# Editing a nanobody against a farnesol dehydrogenase-like protein

The target is a farnesol dehydrogenase-like protein from Endopterygota.

Target sequence: MVLSMSRFAGKVAVVTGASSGIGAAIVEKLVENGLIVAGVARRSEIIEECAKKYAGKKGKLHAVKADMSKEEDVIRAFKWIESNLGPIHVLVNNAGYATMGGLTDGKTEEWRKTLDLNIISLCVATREAVRLMRANKVNGHIIHINSIFGHQVTTHTWNIYPASKYAVTALTETLRQELNALGCKIKITSVSPGLVATEMTTKNKNAPPDTKAFLAKLPILQPEDIADGICYALSTPEHVQVHELTIQPL

Starting nanobody, numbered sequentially: EVQLVESGGGLVQPGGSLRLSCAASGFTSIFSLESWVRQAPGKGLEWVSYIYLINGNINYADSVKGRFTISRDNSKNTLYLQMNSLRAEDTASYYCARIVFGFDSSIVWGQGTLVTVSS

This is the structural model for those sequences.
Amino acid sequence: MVLSMSRFAGKVAVVTGASSGIGAAIVEKLVENGLIVAGVARRSEIIEECAKKYAGKKGKLHAVKADMSKEEDVIRAFKWIESNLGPIHVLVNNAGYATMGGLTDGKTEEWRKTLDLNIISLCVATREAVRLMRANKVNGHIIHINSIFGHQVTTHTWNIYPASKYAVTALTETLRQELNALGCKIKITSVSPGLVATEMTTKNKNAPPDTKAFLAKLPILQPEDIADGICYALSTPEHVQVHELTIQPL
Amino acid sequence: EVQLVESGGGLVQPGGSLRLSCAASGFTSIFSLESWVRQAPGKGLEWVSYIYLINGNINYADSVKGRFTISRDNSKNTLYLQMNSLRAEDTASYYCARIVFGFDSSIVWGQGTLVTVSS
């Protein structure tokens, strides 16, 4: 088996939730591999600043402003991306939402927001990407950023969030079966991270002075570890489809 | 508000043993990494050992493998470090630290407890 990103070099990728964390790491890795990346976010200013860092690189980053929770925004964004950047070959559904809380005393609007972003928005983006890929005869690849919570419930403190990620697990397989039935060669992969180091806040006054340097040496998952997993899945030969990639710390 | 309180430090001879405790009060999440971190005089912070609460996975720095054992009593919300075969180079302030993972991650530190290994 020969792993190569070459079939996607110069091709268009859409990354939702692209402004920080895992999304930003995915964008960086795809640009390094020569993709034209549309980074989608409600607040596009951070992505616009990041795009300046990639001047002269193999790939490119374009900021696309959209509220993923609004279907009209998503449709408009995908139309703009195709018209201005070219046929879409890769979709990374990374936008997501979670709050802590209980199911016995939770607020319905927070539950709706979680399901709207983690499930419905993912479905809308996927529908638009598949429609465009098929219209352009593109054998593309869809990546859902799932979670270990799409496969297990180990705490009550995230209320509806695991339910939303179990739905992503089911949607991944449902889409795979539908694409097979349609005779499509579009791949679909679920990537399920465990605990990933993001921006950290020190919560008490006992912190030693060199905490920041120490945290950089911490042997836990970094956003880049997830981005590397995505690149692995994308780099497989056309006849190989990674169904699920669970990435946890040692 | 989570507070971490270390105890068990002190003076011990080379080859001796000590057991450090880190009692936590307040909220505890299984989406946590609990750890022992040490700082020798004039040196930077060194990761000694850690445990992921979600799956129980344990790791040790090479310098302490086979000599130190991390463990946890879930009913007491207390983290332990059993230190055996102590050496002069184990002299340090020992901190417990908890990272709580989430959309925004956070870290909480104990005050530290001094371990001195000397004849």
């Amino acid at each position: 088996m020969v792993l190569s990103m070459s079939r996607f070099a110069g091709k268009v990728a859409v990354v939702t939730g692209a402004s920080s964390g895992i999304g930003a790491a995915i964008v960086e890795k795809l640009v390094e591999n020569g993709l034209i990346v549309a980074g989608v976010a409600r607040r596009s200013e951070i992505i616009e600043e990041c795009a300046k860092k990639y001047a002269g690189k193999k790939g490119k980053l374009h900021a696309v402003k959209a509220d993923m929770s609004k279907e009209e925004d998503v449709i408009r964004a995908f139309k703009w991306i195709e018209s201005n950047l070219g046929p879409i070959h890769v979709l990374v559904n990374n936008a997501g939402y979670a709050t802590m809380g209980g199911l016995t005393d939770g607020k319905t609007e927070e539950w709706r927001k979680t399901l709207d972003l983690n499930i419905i928005s993912l479905c809308v983006a996927t529908r638009e990407a598949v429609r465009l890929m098929r219209a352009n005869k593109v054998n593309g690849h869809i990546i859902h950023i799932n979670s270990i919570f799409g496969h297990q419930v180990t705490t009550h403190t995230w209320n509806i969030y695991p339910a939303s990620k179990y739905a992503v697990t089911a949607l991944t397989e449902t889409l795979r079966q539908e694409l097979n039935a349609l005779g499509c060669k579009i791949k679909i992969t679920s990537v399920s991270p465990g605990l990933v180091a993001t921006e950290m806040t020190t919560k008490n006054k006992n912190a030693p002075p060199d905490t920041k340097a120490f945290l950089a040496k911490l042997p836990i998952l970094q956003p880049e570890d997830i981005a590397d997993g995505i690149c692995y899945a994308l780099s497989t030969p056309e006849h190989v489809q990674v169904h699920e990639l669970t990435i946890q710390p040692l | 508000e989570v507070q971490l309180v270390e105890s068990g430090g002190g003076l011990v001879q080379p080859g001796g043993s000590l057991r450090l405790s880190c009692a936590a009060s307040g909220f505890t999440s299984i989406f946590s990494l609990e750890s022992w971190v040490r700082q020798a005089p004039g040196k930077g912070l060194e990761w000694v050992s850690y445990i992921y609460l979600i799956n129980g996975n344990i790791n040790y720095a090479d310098s302490v493998k086979g000599r130190f054992t991390i463990s946890r009593d879930n009913s007491k919300n207390t983290l332990y470090l059993q230190m055996n075969s102590l050496r002069a180079e184990d002299t340090a302030s020992y901190y417990c630290a908890r990272i709580v993972f989430g959309f925004d991650s956070s870290i909480v530190w104990g005050q530290g407890t001094l371990v001195t290994v000397s004849s």

Every structure and binding change described here is a computer prediction, with no experimental measurement behind it.

## Trial 1: I30Y and S106Y

What happens when the binder takes tyrosines at position 30 in CDR1 and position 106 in CDR3?

Prediction: Binding is essentially unchanged. I30 rests against target T154 and T155, which Y30 only grazes, while Y106 meets target K203 just as serine does. Elsewhere, binder Y50 loses a hydrogen bond to the backbone of target P219. The larger rings find no new packing partners, and the starting design stays.

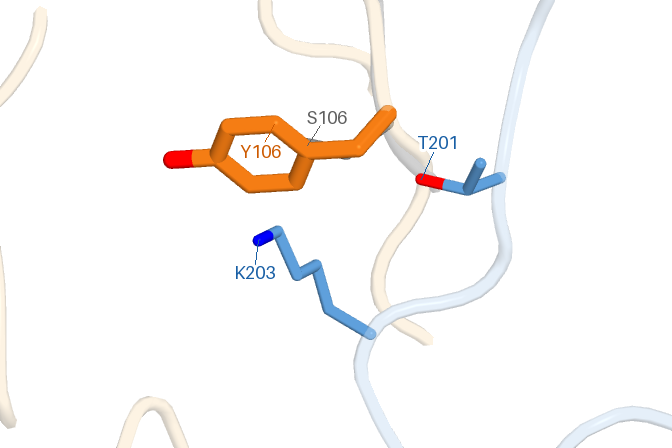
S106Y beside target T201 and K203, with the old side chain in gray, the new one in orange and target residues in blue. Only one of the repeated predictions is pictured each time, with dashes for its possible hydrogen bonds; the discussion ignores those that don't recur across predictions.

## Trial 2: D104G and I107L

How does CDR3 respond to losing an aspartate and exchanging isoleucine for leucine?

Prediction: The pair is predicted to stabilize the complex. D104 hardly reaches target E199, whereas the backbone of G104 hydrogen-bonds to target T198. L107 keeps the backbone hydrogen bonds to target T201 and K203, but its side chain shifts from T202 to the hydrophobic M200 and L215. Removing an acid near a glutamate may help, as may better burial of the leucine, but their effects cannot be separated. Both edits carry forward.

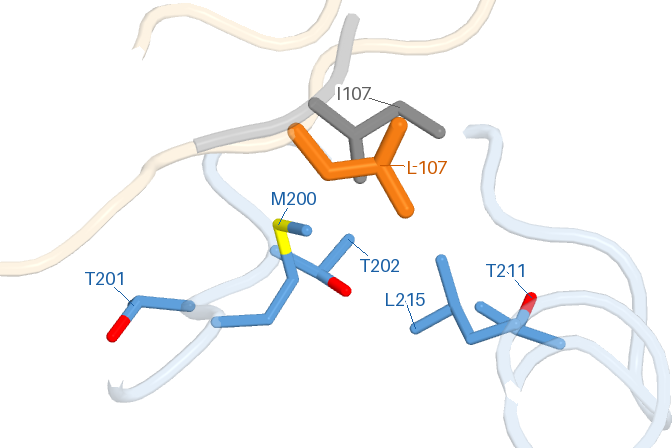
I107L among target M200, T201, T202, T211 and L215.

## Trial 3: S105K

Can lysine replace the serine in the middle of this CDR3 stretch?

Prediction: A large loss is predicted against the best design so far. S105 pairs its backbone with target T198 and T201, lies against M200, and hydrogen-bonds through its hydroxyl to the T198 backbone. The lysine variant has no reliable modelled arrangement, so its contacts are unknown. A long, charged chain plausibly cannot fill so close-fitting a role. Serine stays.

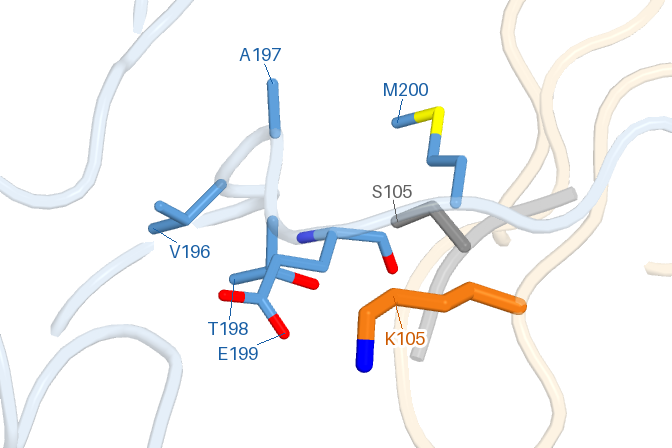
S105K alongside target residues V196 through M200.

## Trial 4: S105V and L107F

What about valine at 105 together with phenylalanine at 107?

Prediction: The design is predicted to bind much more weakly. Again, the binder cannot be placed with confidence. Valine lacks the hydroxyl that reaches target T198, and phenylalanine may be too bulky for leucine's place against target M200 and L215. Either could be responsible, and neither is kept.

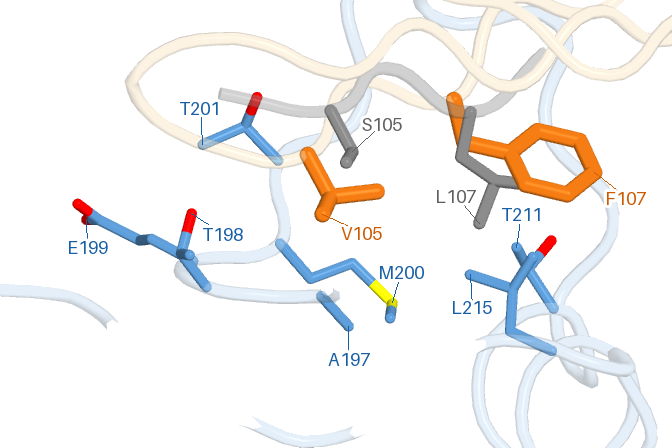
L107F and S105V near target T198, M200, T201 and L215.

## Trial 5: I30S and Y50Q

What follows from putting smaller, polar side chains into CDR1 and CDR2?

Prediction: Together they bring a predicted gain. At target T155, S30 replaces isoleucine's packing with a hydrogen bond, a natural match between two hydroxyl-bearing residues. Q50 gives up tyrosine's packing on target L218 and P219 but retains the hydrogen bond to the P219 backbone. Polar contacts seem sufficient at these sites, though neither edit can be credited alone. Both join the best design so far.

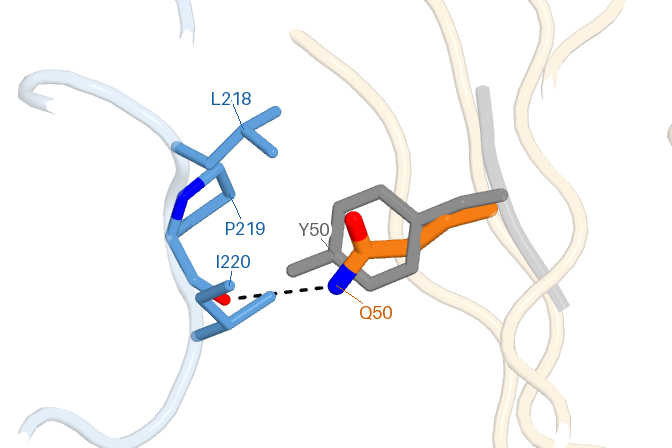
Y50Q next to target L218, P219 and I220.

## Trial 6: V108R

Does a positive charge at CDR3 position 108 make a difference?

Prediction: No appreciable change in binding is expected. Valine touches target K203, and arginine touches both K203 and N204. The extra reach brings no new hydrogen bond or salt bridge, which may be why it counts for little. V108 remains.

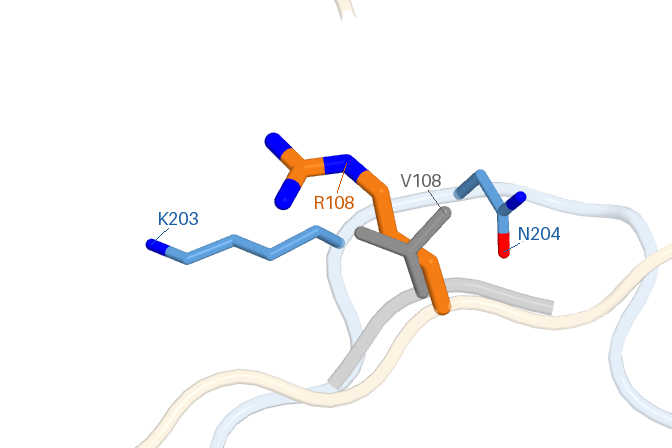
V108R beside target K203 and N204.

## Trial 7: Y52L

Can leucine stand in for tyrosine at CDR2 position 52?

Prediction: This edit is predicted to destabilize the complex greatly. Y52 lies against target P249, and aromatic rings often pack well on proline. L52 loses that contact and only brushes target L195. Binder Q50 picks up packing on target P219, but the tyrosine's reach and flat face seem to matter more. The edit is dropped.

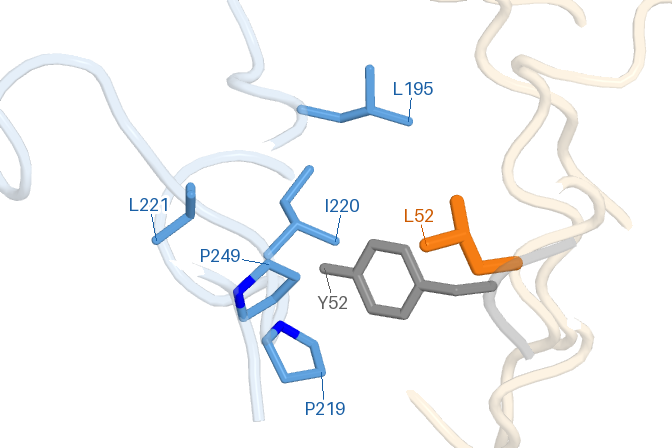
Y52L with target L195, P219, I220, L221 and P249.

## Trial 8: F101L and L107Q

How does CDR3 fare with leucine at 101 and glutamine at 107?

Prediction: The result is a large predicted loss. F101 covers target L195, V196 and A197, while L101 trades V196 for I220. Q107 keeps its backbone bonds and adds a hydrogen bond to target T202, but leaves L215. Binder Q50 also loses its bond to target P219. New hydrogen bonds may not repay disturbed hydrophobic packing, though the blame cannot be divided. Both edits are discarded.

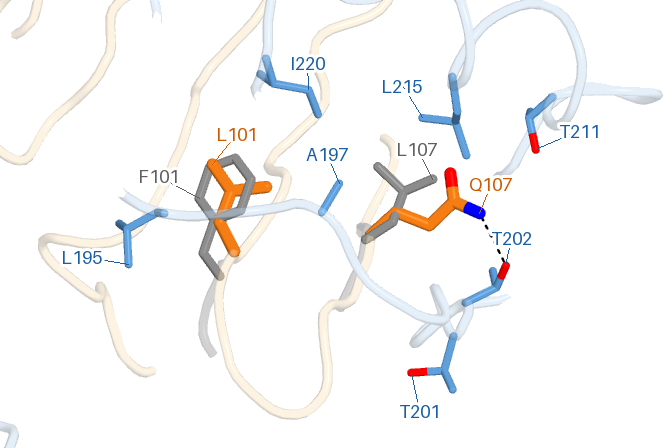
L107Q and F101L near target L195, A197, T202, L215 and I220.

## Trial 9: S29F

What does a phenylalanine do at CDR1 position 29?

Prediction: Much weaker binding is predicted. Serine scarcely touches target M100, and phenylalanine packs against it, a reasonable local match. Yet binder W47, in the framework, loses target F214 and L218, and binder G102 loses its backbone bond to target T198. The ring may shift how the whole nanobody sits. S29 is retained.

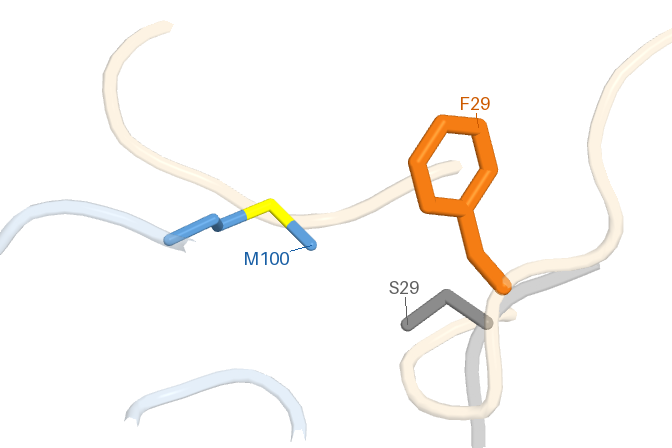
S29F next to target M100.

## Trial 10: F101G

What if CDR3 position 101 has no side chain at all?

Prediction: The edit is predicted to destabilize the complex. The ring's packing on target L195, V196 and A197 disappears, leaving glycine only glancing contact with W158 and L195. Binder F31 also comes away from target F149, T155 and W158. Although binder Y52 gains hydrogen bonds, the ring appears to be the better anchor, and F101 stays.

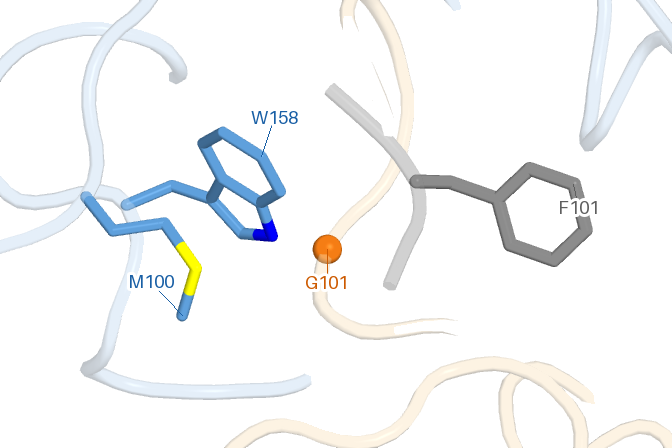
F101G near target M100 and W158, with the old binder overlaid on the new pose.

## Trial 11: S106A

Does the hydroxyl at CDR3 position 106 matter?

Prediction: Removing it gives a predicted loss. Serine and alanine both touch target K203, and no interface hydrogen bond is lost, so the contacts do not explain the outcome. The best design so far keeps S106.

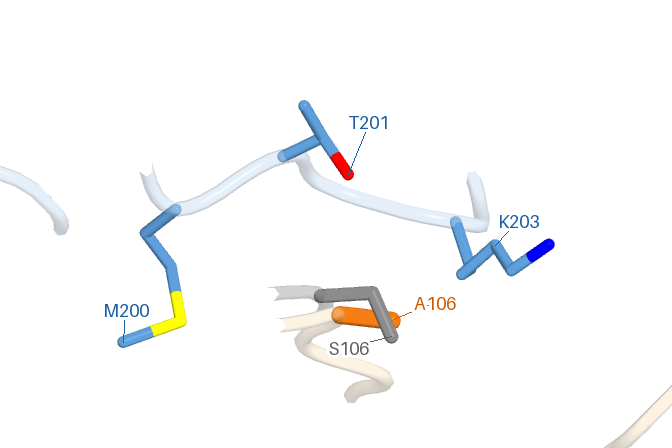
S106A with target M200, T201 and K203.

## Trial 12: I99M and S106I

What comes of methionine at 99 and isoleucine at 106, both in CDR3?

Prediction: This variant is predicted to bind more weakly. M99 keeps isoleucine's contact with target M200 and adds L218, while I106 keeps target K203 and adds M100. Meanwhile, binder F31 loses target F149, T155 and W158. The added packing may come at CDR1's expense, and neither edit is adopted.

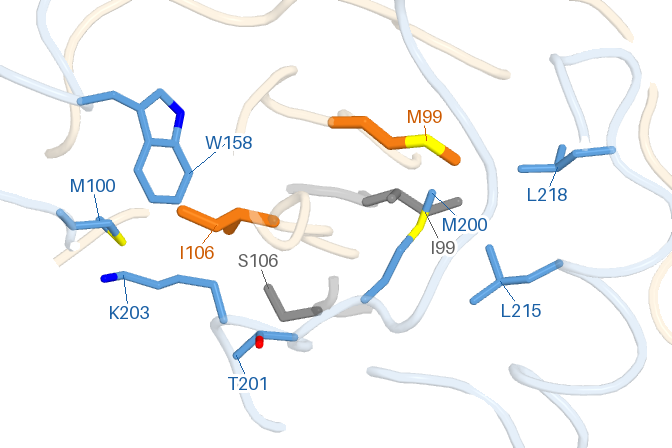
I99M and S106I among target M100, W158, M200, K203 and L218.

## Trial 13: F31L

How does leucine compare with phenylalanine at CDR1 position 31?

Prediction: The nanobody is predicted to bind more tightly. L31 gives up target T155 but holds the hydrophobic F149, W158 and L195. Binder F103 now packs on target W158 too, suggesting that the smaller side chain lets CDR1 and CDR3 share this surface. F31L carries forward.

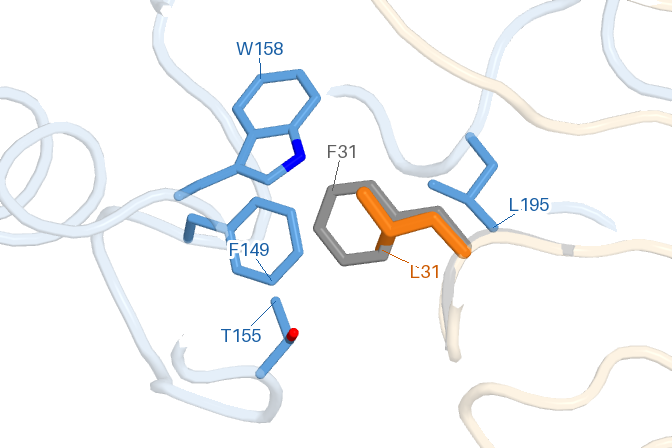
F31L against target F149, T155, W158 and L195.

## Trial 14: F101L and G102Y

What if CDR3's aromatic ring moves one position along, leaving leucine at 101?

Prediction: The pair is predicted to destabilize the complex severely. L101 holds target L195 but loses V196 and A197. Y102 reaches target W158, but glycine's backbone bond to target T198 disappears, as does the backbone pairing of binder S105 with T198. The loop probably fits less closely here, although either edit could be the cause. Neither is kept.

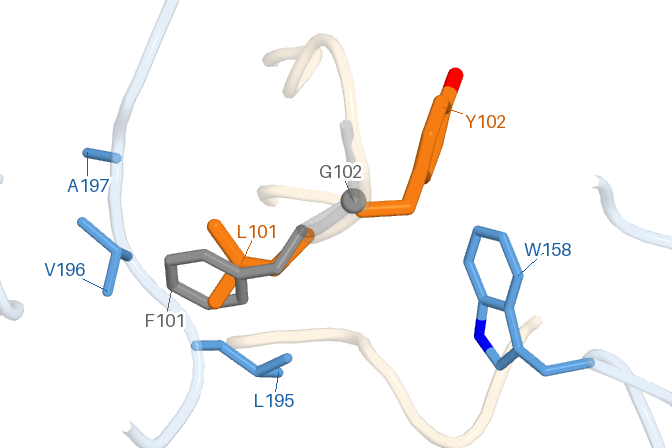
F101L and G102Y near target W158, L195, V196 and A197.

## Trial 15: S105V

What does valine at CDR3 position 105 do on its own?

Prediction: A large loss is predicted. V105 still touches target M200 and pairs with the T201 backbone, but serine's hydrogen bonds to T198 are gone. Binder G102 loses T198 as well, and binder S30 loses target T155. Together with the lysine result, this suggests that the site needs a small side chain with a hydroxyl. Serine stays.

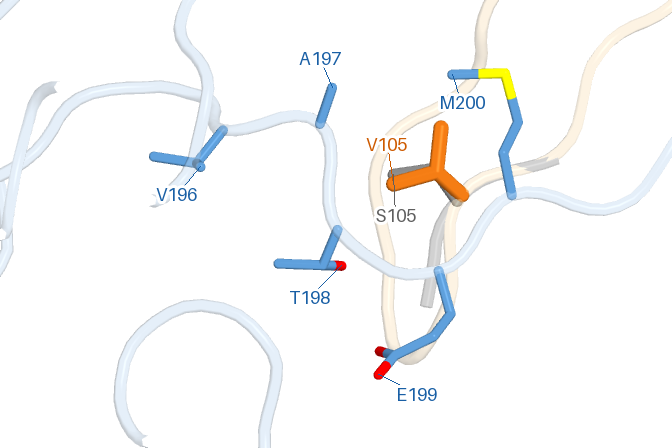
S105V alongside target residues V196 through M200.

## The final design

The best design overall comes from trial 13 and carries I30S, F31L, Y50Q, D104G and I107L. It is predicted to bind much more tightly than the starting nanobody, with moderate confidence in the modelled interface.

Final sequence: EVQLVESGGGLVQPGGSLRLSCAASGFTSSLSLESWVRQAPGKGLEWVSQIYLINGNINYADSVKGRFTISRDNSKNTLYLQMNSLRAEDTASYYCARIVFGFGSSLVWGQGTLVTVSS

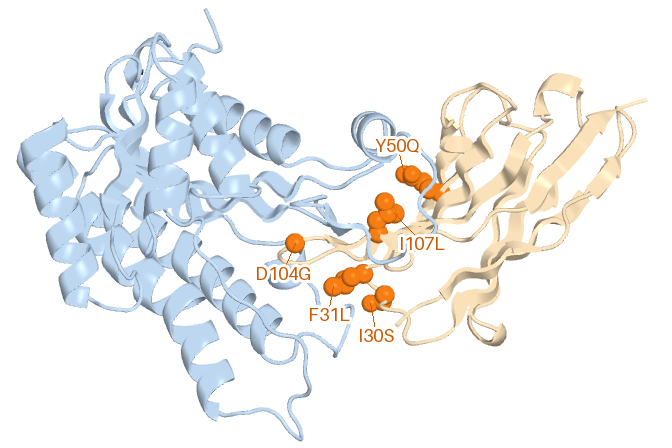
The final complex, with the target in pale blue, the binder in pale orange and side chains that differ from the start as orange spheres.

## What does this target want from a binder?

The predictions favor a CDR3 whose backbone lies closely along target T198 to K203. That means glycines at binder positions 102 and 104, serine at 105, and leucine at 107 against target M200 and L215. Serine at 106 is also preferred to alanine.

Hydrophobic side chains flank this stretch: binder F101 on target L195 to A197, L31 on F149, W158 and L195, and Y52 on P249. Binder framework residues V37, L45, W47 and W109, none of them varied, gather around target F214. Polar side chains suit binder positions 30 and 50, where they hydrogen-bond to target T155 and the P219 backbone.

The predictions argue against replacing binder S105, removing the rings at 52 or 101, or adding a ring at 29. Above all, they discourage buying a new local contact at the cost of the hydrogen bonds to target T198 or established packing elsewhere.